Interviewer: An exposed phenylalanine sits on a strand of our target, with lysines nearby. The protein is an acetyltransferase of the isoleucine patch superfamily, from the Patescibacteria group.

The target sequence is MIHDTKIGINTKIYDPELSNIRGAEIGDNCVLHSHVWIGEGVKIGNNVKIQAFSFIPTGVTIEDNVFIGPRVTFTNDAKLTIKGKDFWKTTLVKNGAKIGASVTIIAGVTIGENSKIGAGAVVTKDIPANVVACGVPARIKAGKRNE

The starting binder, a 94-residue helical minibinder, is GSKEFLKEFSKRMYEEFADIFEFELEVLKEIYEVDKDLFEDLLEFVLDFLKDFIKEFKKYAKKFKGYEDEFDDFEEKADELIEDIENILEKYLN

What kind of evidence do we have?

Designer: Every structure and outcome here is computed, and no binding has been measured. That phenylalanine is the target's F67, which the binder's first helix crosses.

Interviewer: Binder E16 meets target H33, Q51 and A52, while E26 forms salt bridges with target K98 and K116. Do E16→Y and E26→K favour binding?

Designer: They are predicted to disfavour it. Tyrosine loses the hydrogen bond to A52's backbone, and lysine forfeits both bridges, bringing positive charge to a positive patch. Either could be responsible.

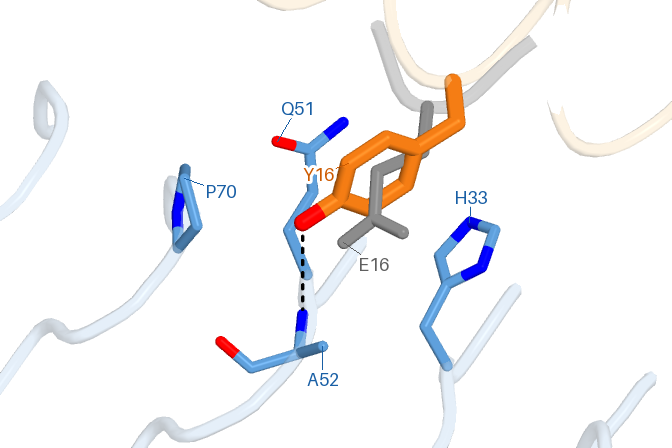
E16→Y near target H33, Q51 and A52, with the old side chain gray, the new orange and target residues blue. In every panel, a dashed line is a polar contact in that particular model; only those that persist from model to model count as bonds in the text.

Interviewer: Binder F5 grazes target D15, V27 skims target V132 and C134, and L42 rests on target A119. With F5→W, V27→E and L42→N, does the binder hold on differently?

Designer: Its predicted hold is far weaker, and no reliable pose emerges. Putting polar groups against a largely nonpolar surface may be costly.

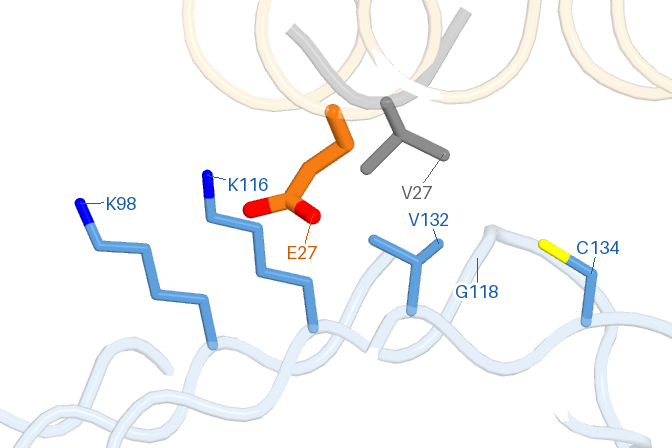
V27→E beside target K116, V132 and C134.

Interviewer: Binder R12 lies against target Y14 and pairs with D15. Do R12→L and L42→I, the latter facing target A119, raise or lower binding?

Designer: They lower predicted binding sharply, leaving the placement uncertain. Leucine cannot make a salt bridge and isoleucine branches closer to the backbone, but their effects are inseparable here.

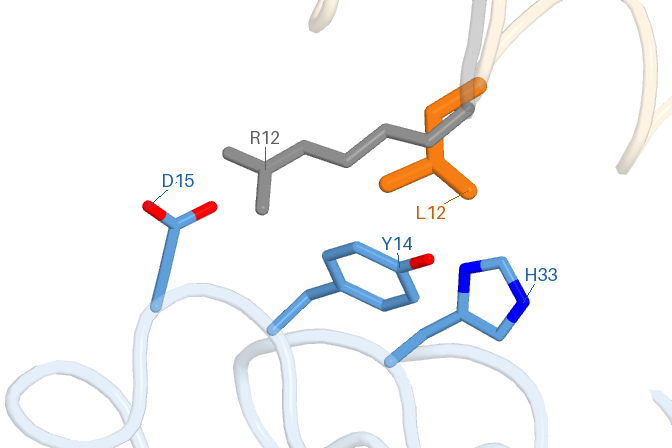
R12→L beside target Y14 and D15.

Interviewer: Do R12→W and I20→S improve or worsen things? Besides R12's contacts, they affect I20, which covers target F67, P70, G100 and A101.

Designer: The prediction worsens. Tryptophan spreads onto target H33, S34 and A52, but has only a hydrogen bond to D15. Serine hardly reaches its neighbours. Lost charge or lost packing could explain it.

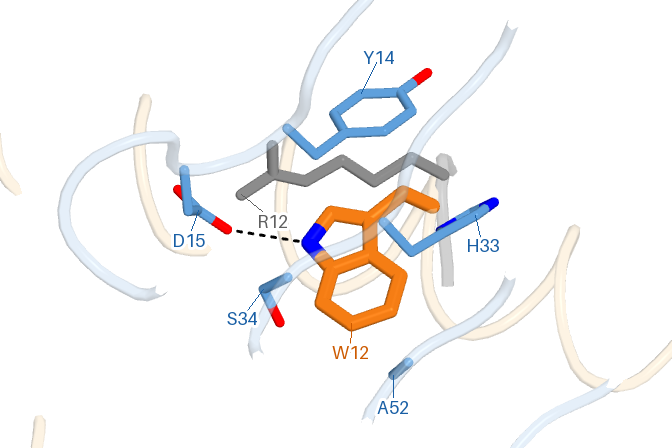
R12→W among target Y14, D15, H33, S34 and A52.

Interviewer: Binder M13 and loop residue F64 have no lasting target contact. Do M13→A and F64→Y favour binding?

Designer: They do in the model, and this variant becomes the parent sequence. Neither new residue engages the target, but binder E16 gains a hydrogen bond to target H33, and binder F53 meets target A52 and F53. The helices may settle differently.

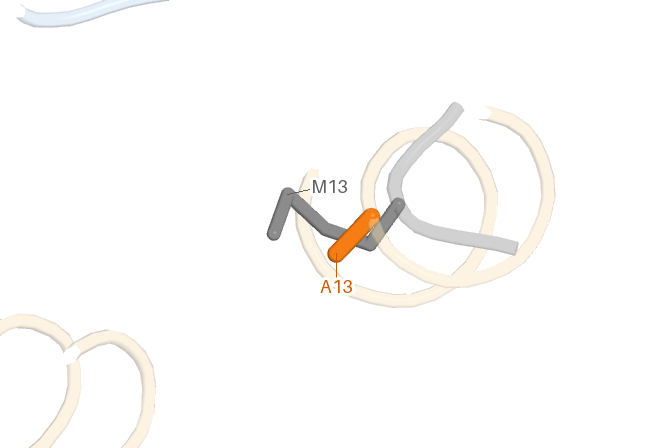
M13→A, with no target residue close enough to draw.

Interviewer: Those binder residues are next, with F53 also touching target P70. Do E16→F and F53→Y change the hold?

Designer: The modelled hold is much weaker. F16 reaches target P70 but loses the hydrogen bonds to H33 and A52, while Y53 keeps only target F53. As with tyrosine at 16, a ring seems a poor substitute for a carboxylate, though both mutations may contribute.

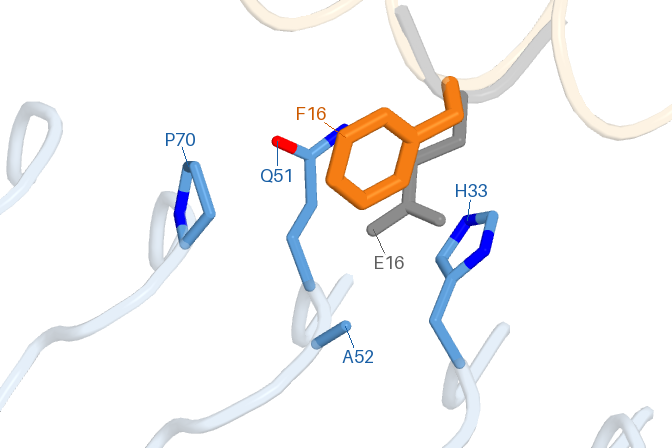
E16→F near target H33, Q51, A52 and P70.

Interviewer: Binder I20 now touches target Q51 and P70, L38 touches target C134 and K141, and third-helix I85 makes no steady contact. Do I20→T, L38→M and I85→L raise binding?

Designer: They raise predicted binding, and all three enter the parent sequence. Threonine keeps P70, methionine adds target G135, and binder E24 gains a hydrogen bond to target A119's backbone. Threonine retains a methyl that serine lacks, which may help, but no single mutation earns the credit.

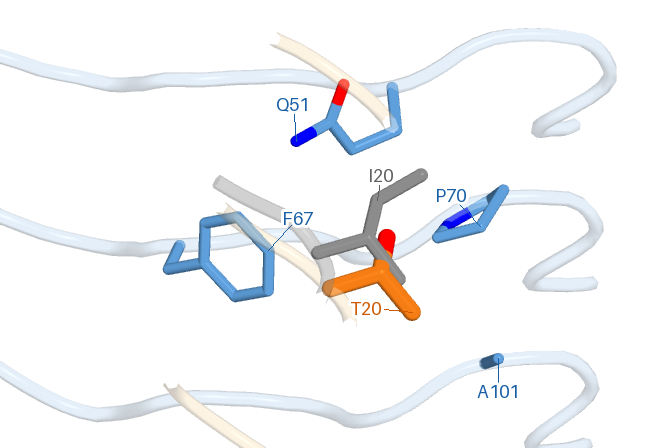
I20→T beside target Q51, F67, P70 and A101.

Interviewer: Binder F23 nestles among target F67, K98, I99, G100, K116 and I117. Second-helix F45 covers target S102, A119 and G120. Are F23→M and F45→Y an improvement?

Designer: They look neutral in the prediction, so the parent sequence stays. Methionine gives up K116 and I117, while tyrosine hydrogen-bonds to S102. Both may be tolerated, or their effects may cancel.

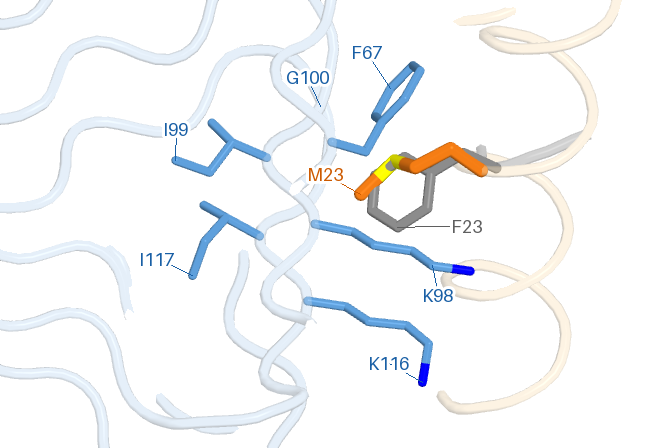
F23→M among target F67, K98, I99, G100 and K116.

Interviewer: Binder F49 lies against target P70, R71 and A101. Does F49→N, with F23→L in that same hollow, favour binding?

Designer: The pair is predicted to disfavour it strongly. Leucine keeps much of the hollow, but asparagine loses steady contact altogether. I suspect the missing ring over proline, without being able to isolate it.

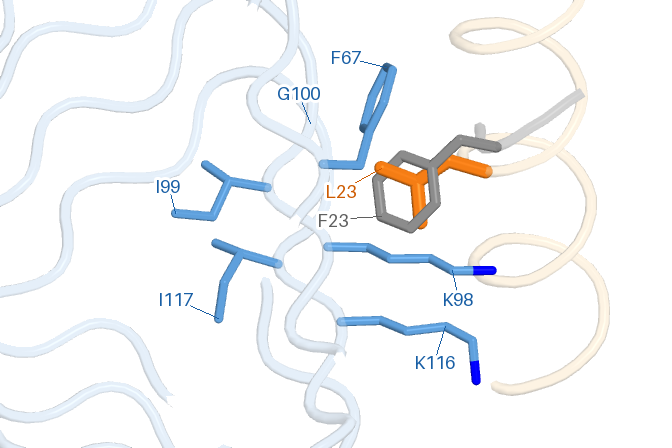
F23→L among target F67, K98, I99 and K116.

Interviewer: Binder E30 pairs with target K116 and touches V132. With E30→D, plus F45→K over target A119 and G120, is the hold different?

Designer: It is predicted to be about the same. Aspartate keeps both contacts, while lysine only brushes A119. The ring at 45 appears dispensable in this variant.

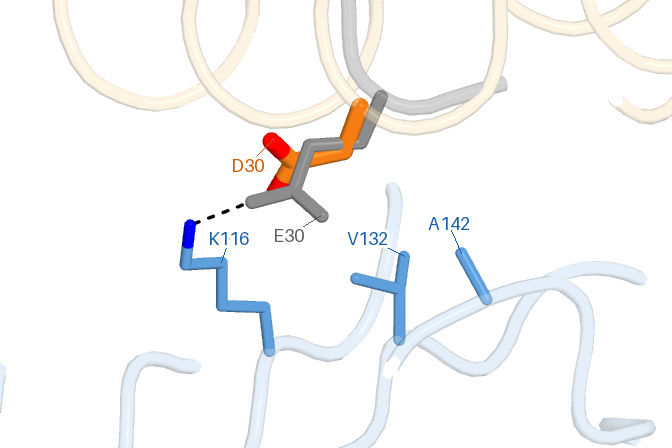
E30→D beside target K116 and V132.

Interviewer: Binder E15 hydrogen-bonds to target Y14, and loop residue D35 pairs with target K141. Do E15→Q and D35→A preserve binding?

Designer: They lower predicted binding. Glutamine leaves Y14, and alanine touches K141 without a salt bridge. Removing acids from beside this lysine-rich face probably costs some attraction.

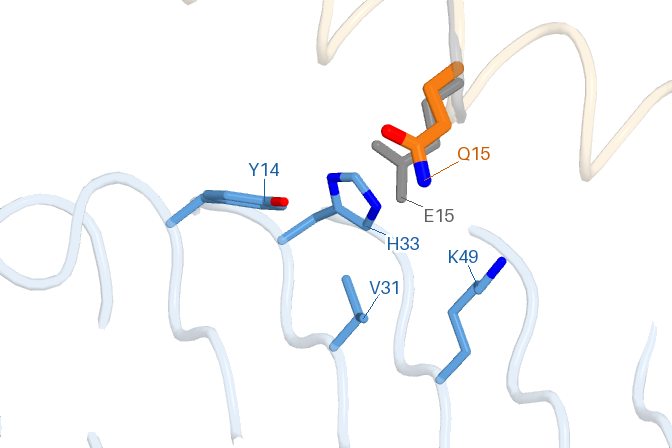
E15→Q near target Y14, H33 and K49.

Interviewer: Binder E16 still meets target H33, Q51 and A52, and I31 skims target V132, C134 and K141. Do E16→R and I31→A improve matters?

Designer: The prediction is far worse, with no dependable pose. Arginine reverses the charge and cannot accept hydrogen bonds as glutamate does, though trimming I31 could matter too.

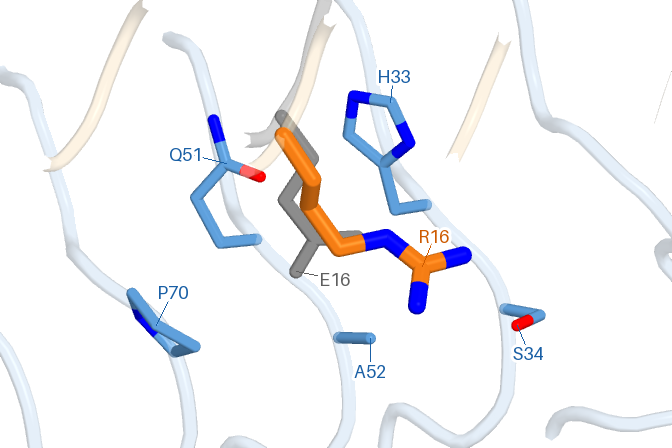
E16→R near target H33, Q51 and A52.

Interviewer: Binder D19 pairs with target K49 beside F67, E30 pairs with target K116, and V46 grazes target A119. Do D19→T, E30→V and V46→M favour binding?

Designer: They heavily disfavour it in the model. T19 and V30 keep nonpolar contacts but lose their salt bridges, and M46 finds no steady partner. Since aspartate is tolerated at 30, charge is a plausible cause.

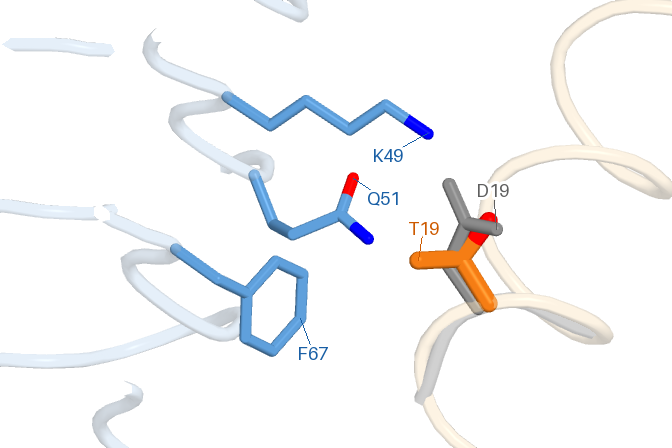
D19→T beside target K49, Q51 and F67.

Interviewer: Binder E24 hydrogen-bonds to the backbone of target A101 and A119, and F45 lies by target S102. Do E24→V and F45→Y alter the hold?

Designer: The predicted hold drops greatly. Valine loses those bonds, while tyrosine again bonds to S102. F45→Y also appears in a neutral variant, so suspicion falls on E24→V.

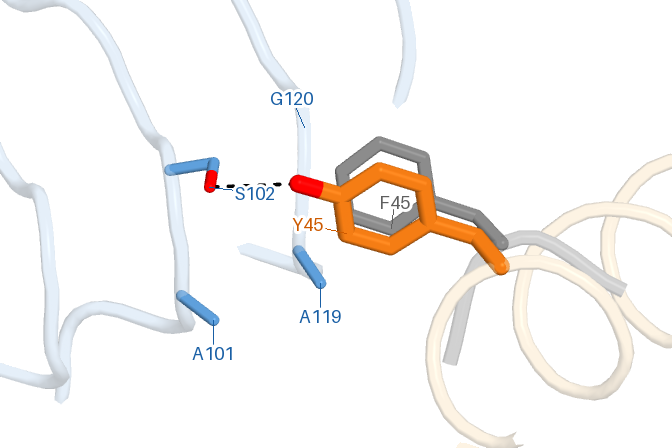
F45→Y beside target S102, A119 and G120.

Interviewer: Binder I54 and Y60, on the second helix, have no steady target contact. Do I54→K and Y60→M raise or lower binding?

Designer: They raise predicted binding and join the parent sequence. K54 stays clear and M60 just brushes target H35. Elsewhere, binder E16 regains its hydrogen bond to target H33 and T20 forms one with Q51, while other bonds disappear. The new side chains' own contacts don't explain the gain.

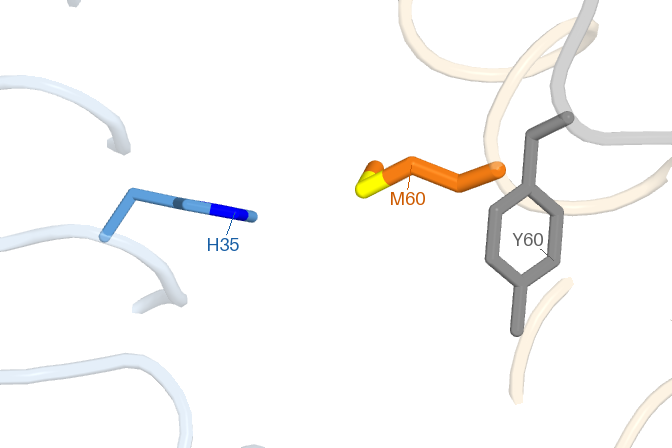
Y60→M near target H35, with the old binder laid onto the new pose.

Interviewer: Binder F23 sits by target F67, and E24 bonds to target A101. Do F23→W and E24→V improve or worsen binding?

Designer: Predicted binding is much worse, and the model finds no convincing placement. Tryptophan may crowd the hollow, but losing E24's backbone bond could be enough.

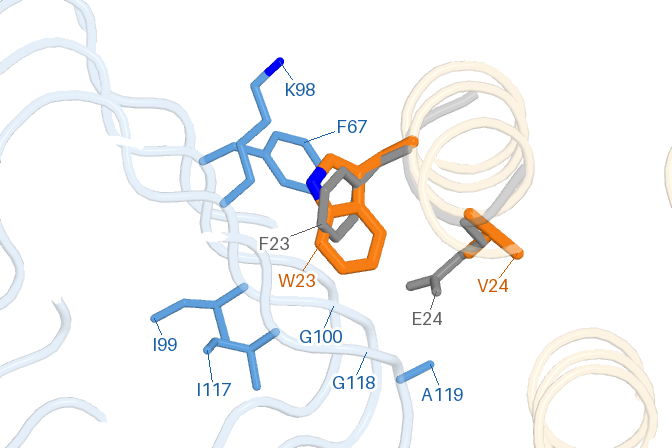
F23→W and E24→V near target F67, G100 and A119.

Interviewer: Binder M38 touches target C134 and K141, and F49 covers target P70, R71 and A101. Do M38→F and F49→Y favour binding?

Designer: They are predicted to disfavour it. Both keep their partners, and F38 adds target G135, yet binder E16 and T20 lose hydrogen bonds to target Q51. The added bulk may shift the binder.

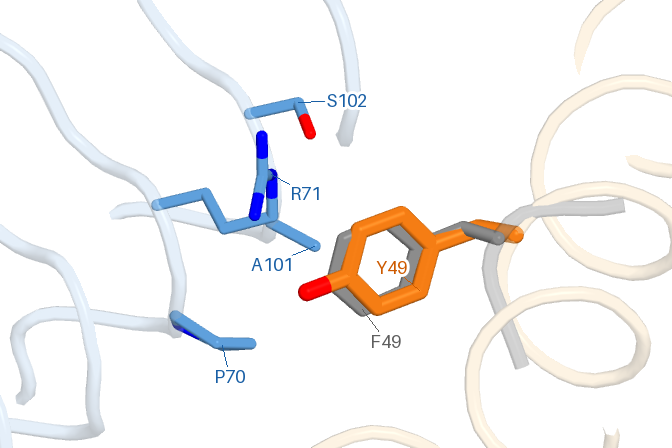
F49→Y beside target P70, R71 and A101.

Interviewer: Binder K11 and A18 make no lasting target contact. With K11→E and A18→K, does it hold on differently?

Designer: Not appreciably, in the prediction, so the parent sequence stands. Neither engages the target, which probably explains the indifference.

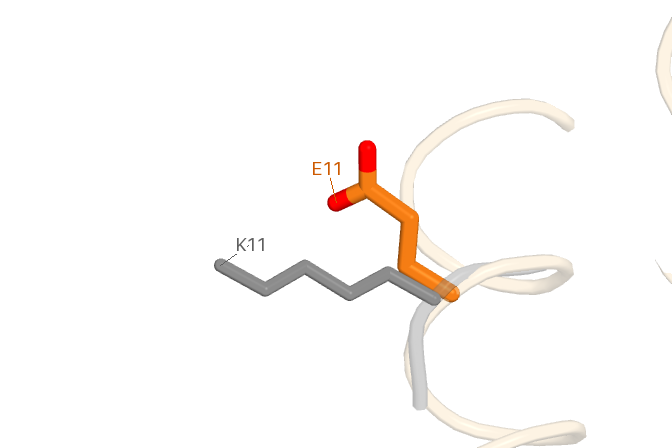
K11→E, with no target residue close enough to draw.

Interviewer: Which design comes out best overall?

Designer: The one carrying M13→A, I20→T, L38→M, I54→K, Y60→M, F64→Y and I85→L. It is predicted to bind far better than the start, with a confidently modelled interface.

Its sequence is GSKEFLKEFSKRAYEEFADTFEFELEVLKEIYEVDKDMFEDLLEFVLDFLKDFKKEFKKMAKKYKGYEDEFDDFEEKADELIEDLENILEKYLN

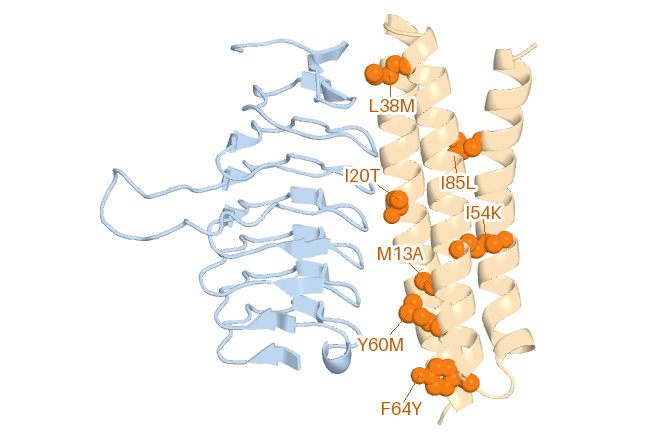
The final complex, with the target pale blue, the binder pale orange and side chains that differ from the start as orange spheres.

Interviewer: So what does this target want from a binder?

Designer: The predictions favour acids at binder positions 19, 26, 30 and 35, facing target K49, K98, K116 and K141, and arginine at 12 opposite target D15. They favour glutamates at 16, bonding to target H33 and A52, and at 24, bonding to target A101's backbone, with threonine at 20 between target Q51 and P70.

The preferred nonpolar contacts are binder F23, or possibly methionine, by target F67, F49 over target P70, L42 on target A119, and I31 and M38 by target C134. Position 45 is more forgiving, and changes outside the interface are worth exploring.

Most mutations come in groups, so individual preferences remain inferences. The modelled results argue against removing those acids, putting rings or arginine at 16, placing polar residues at 42 or 49, and enlarging side chains that already fit.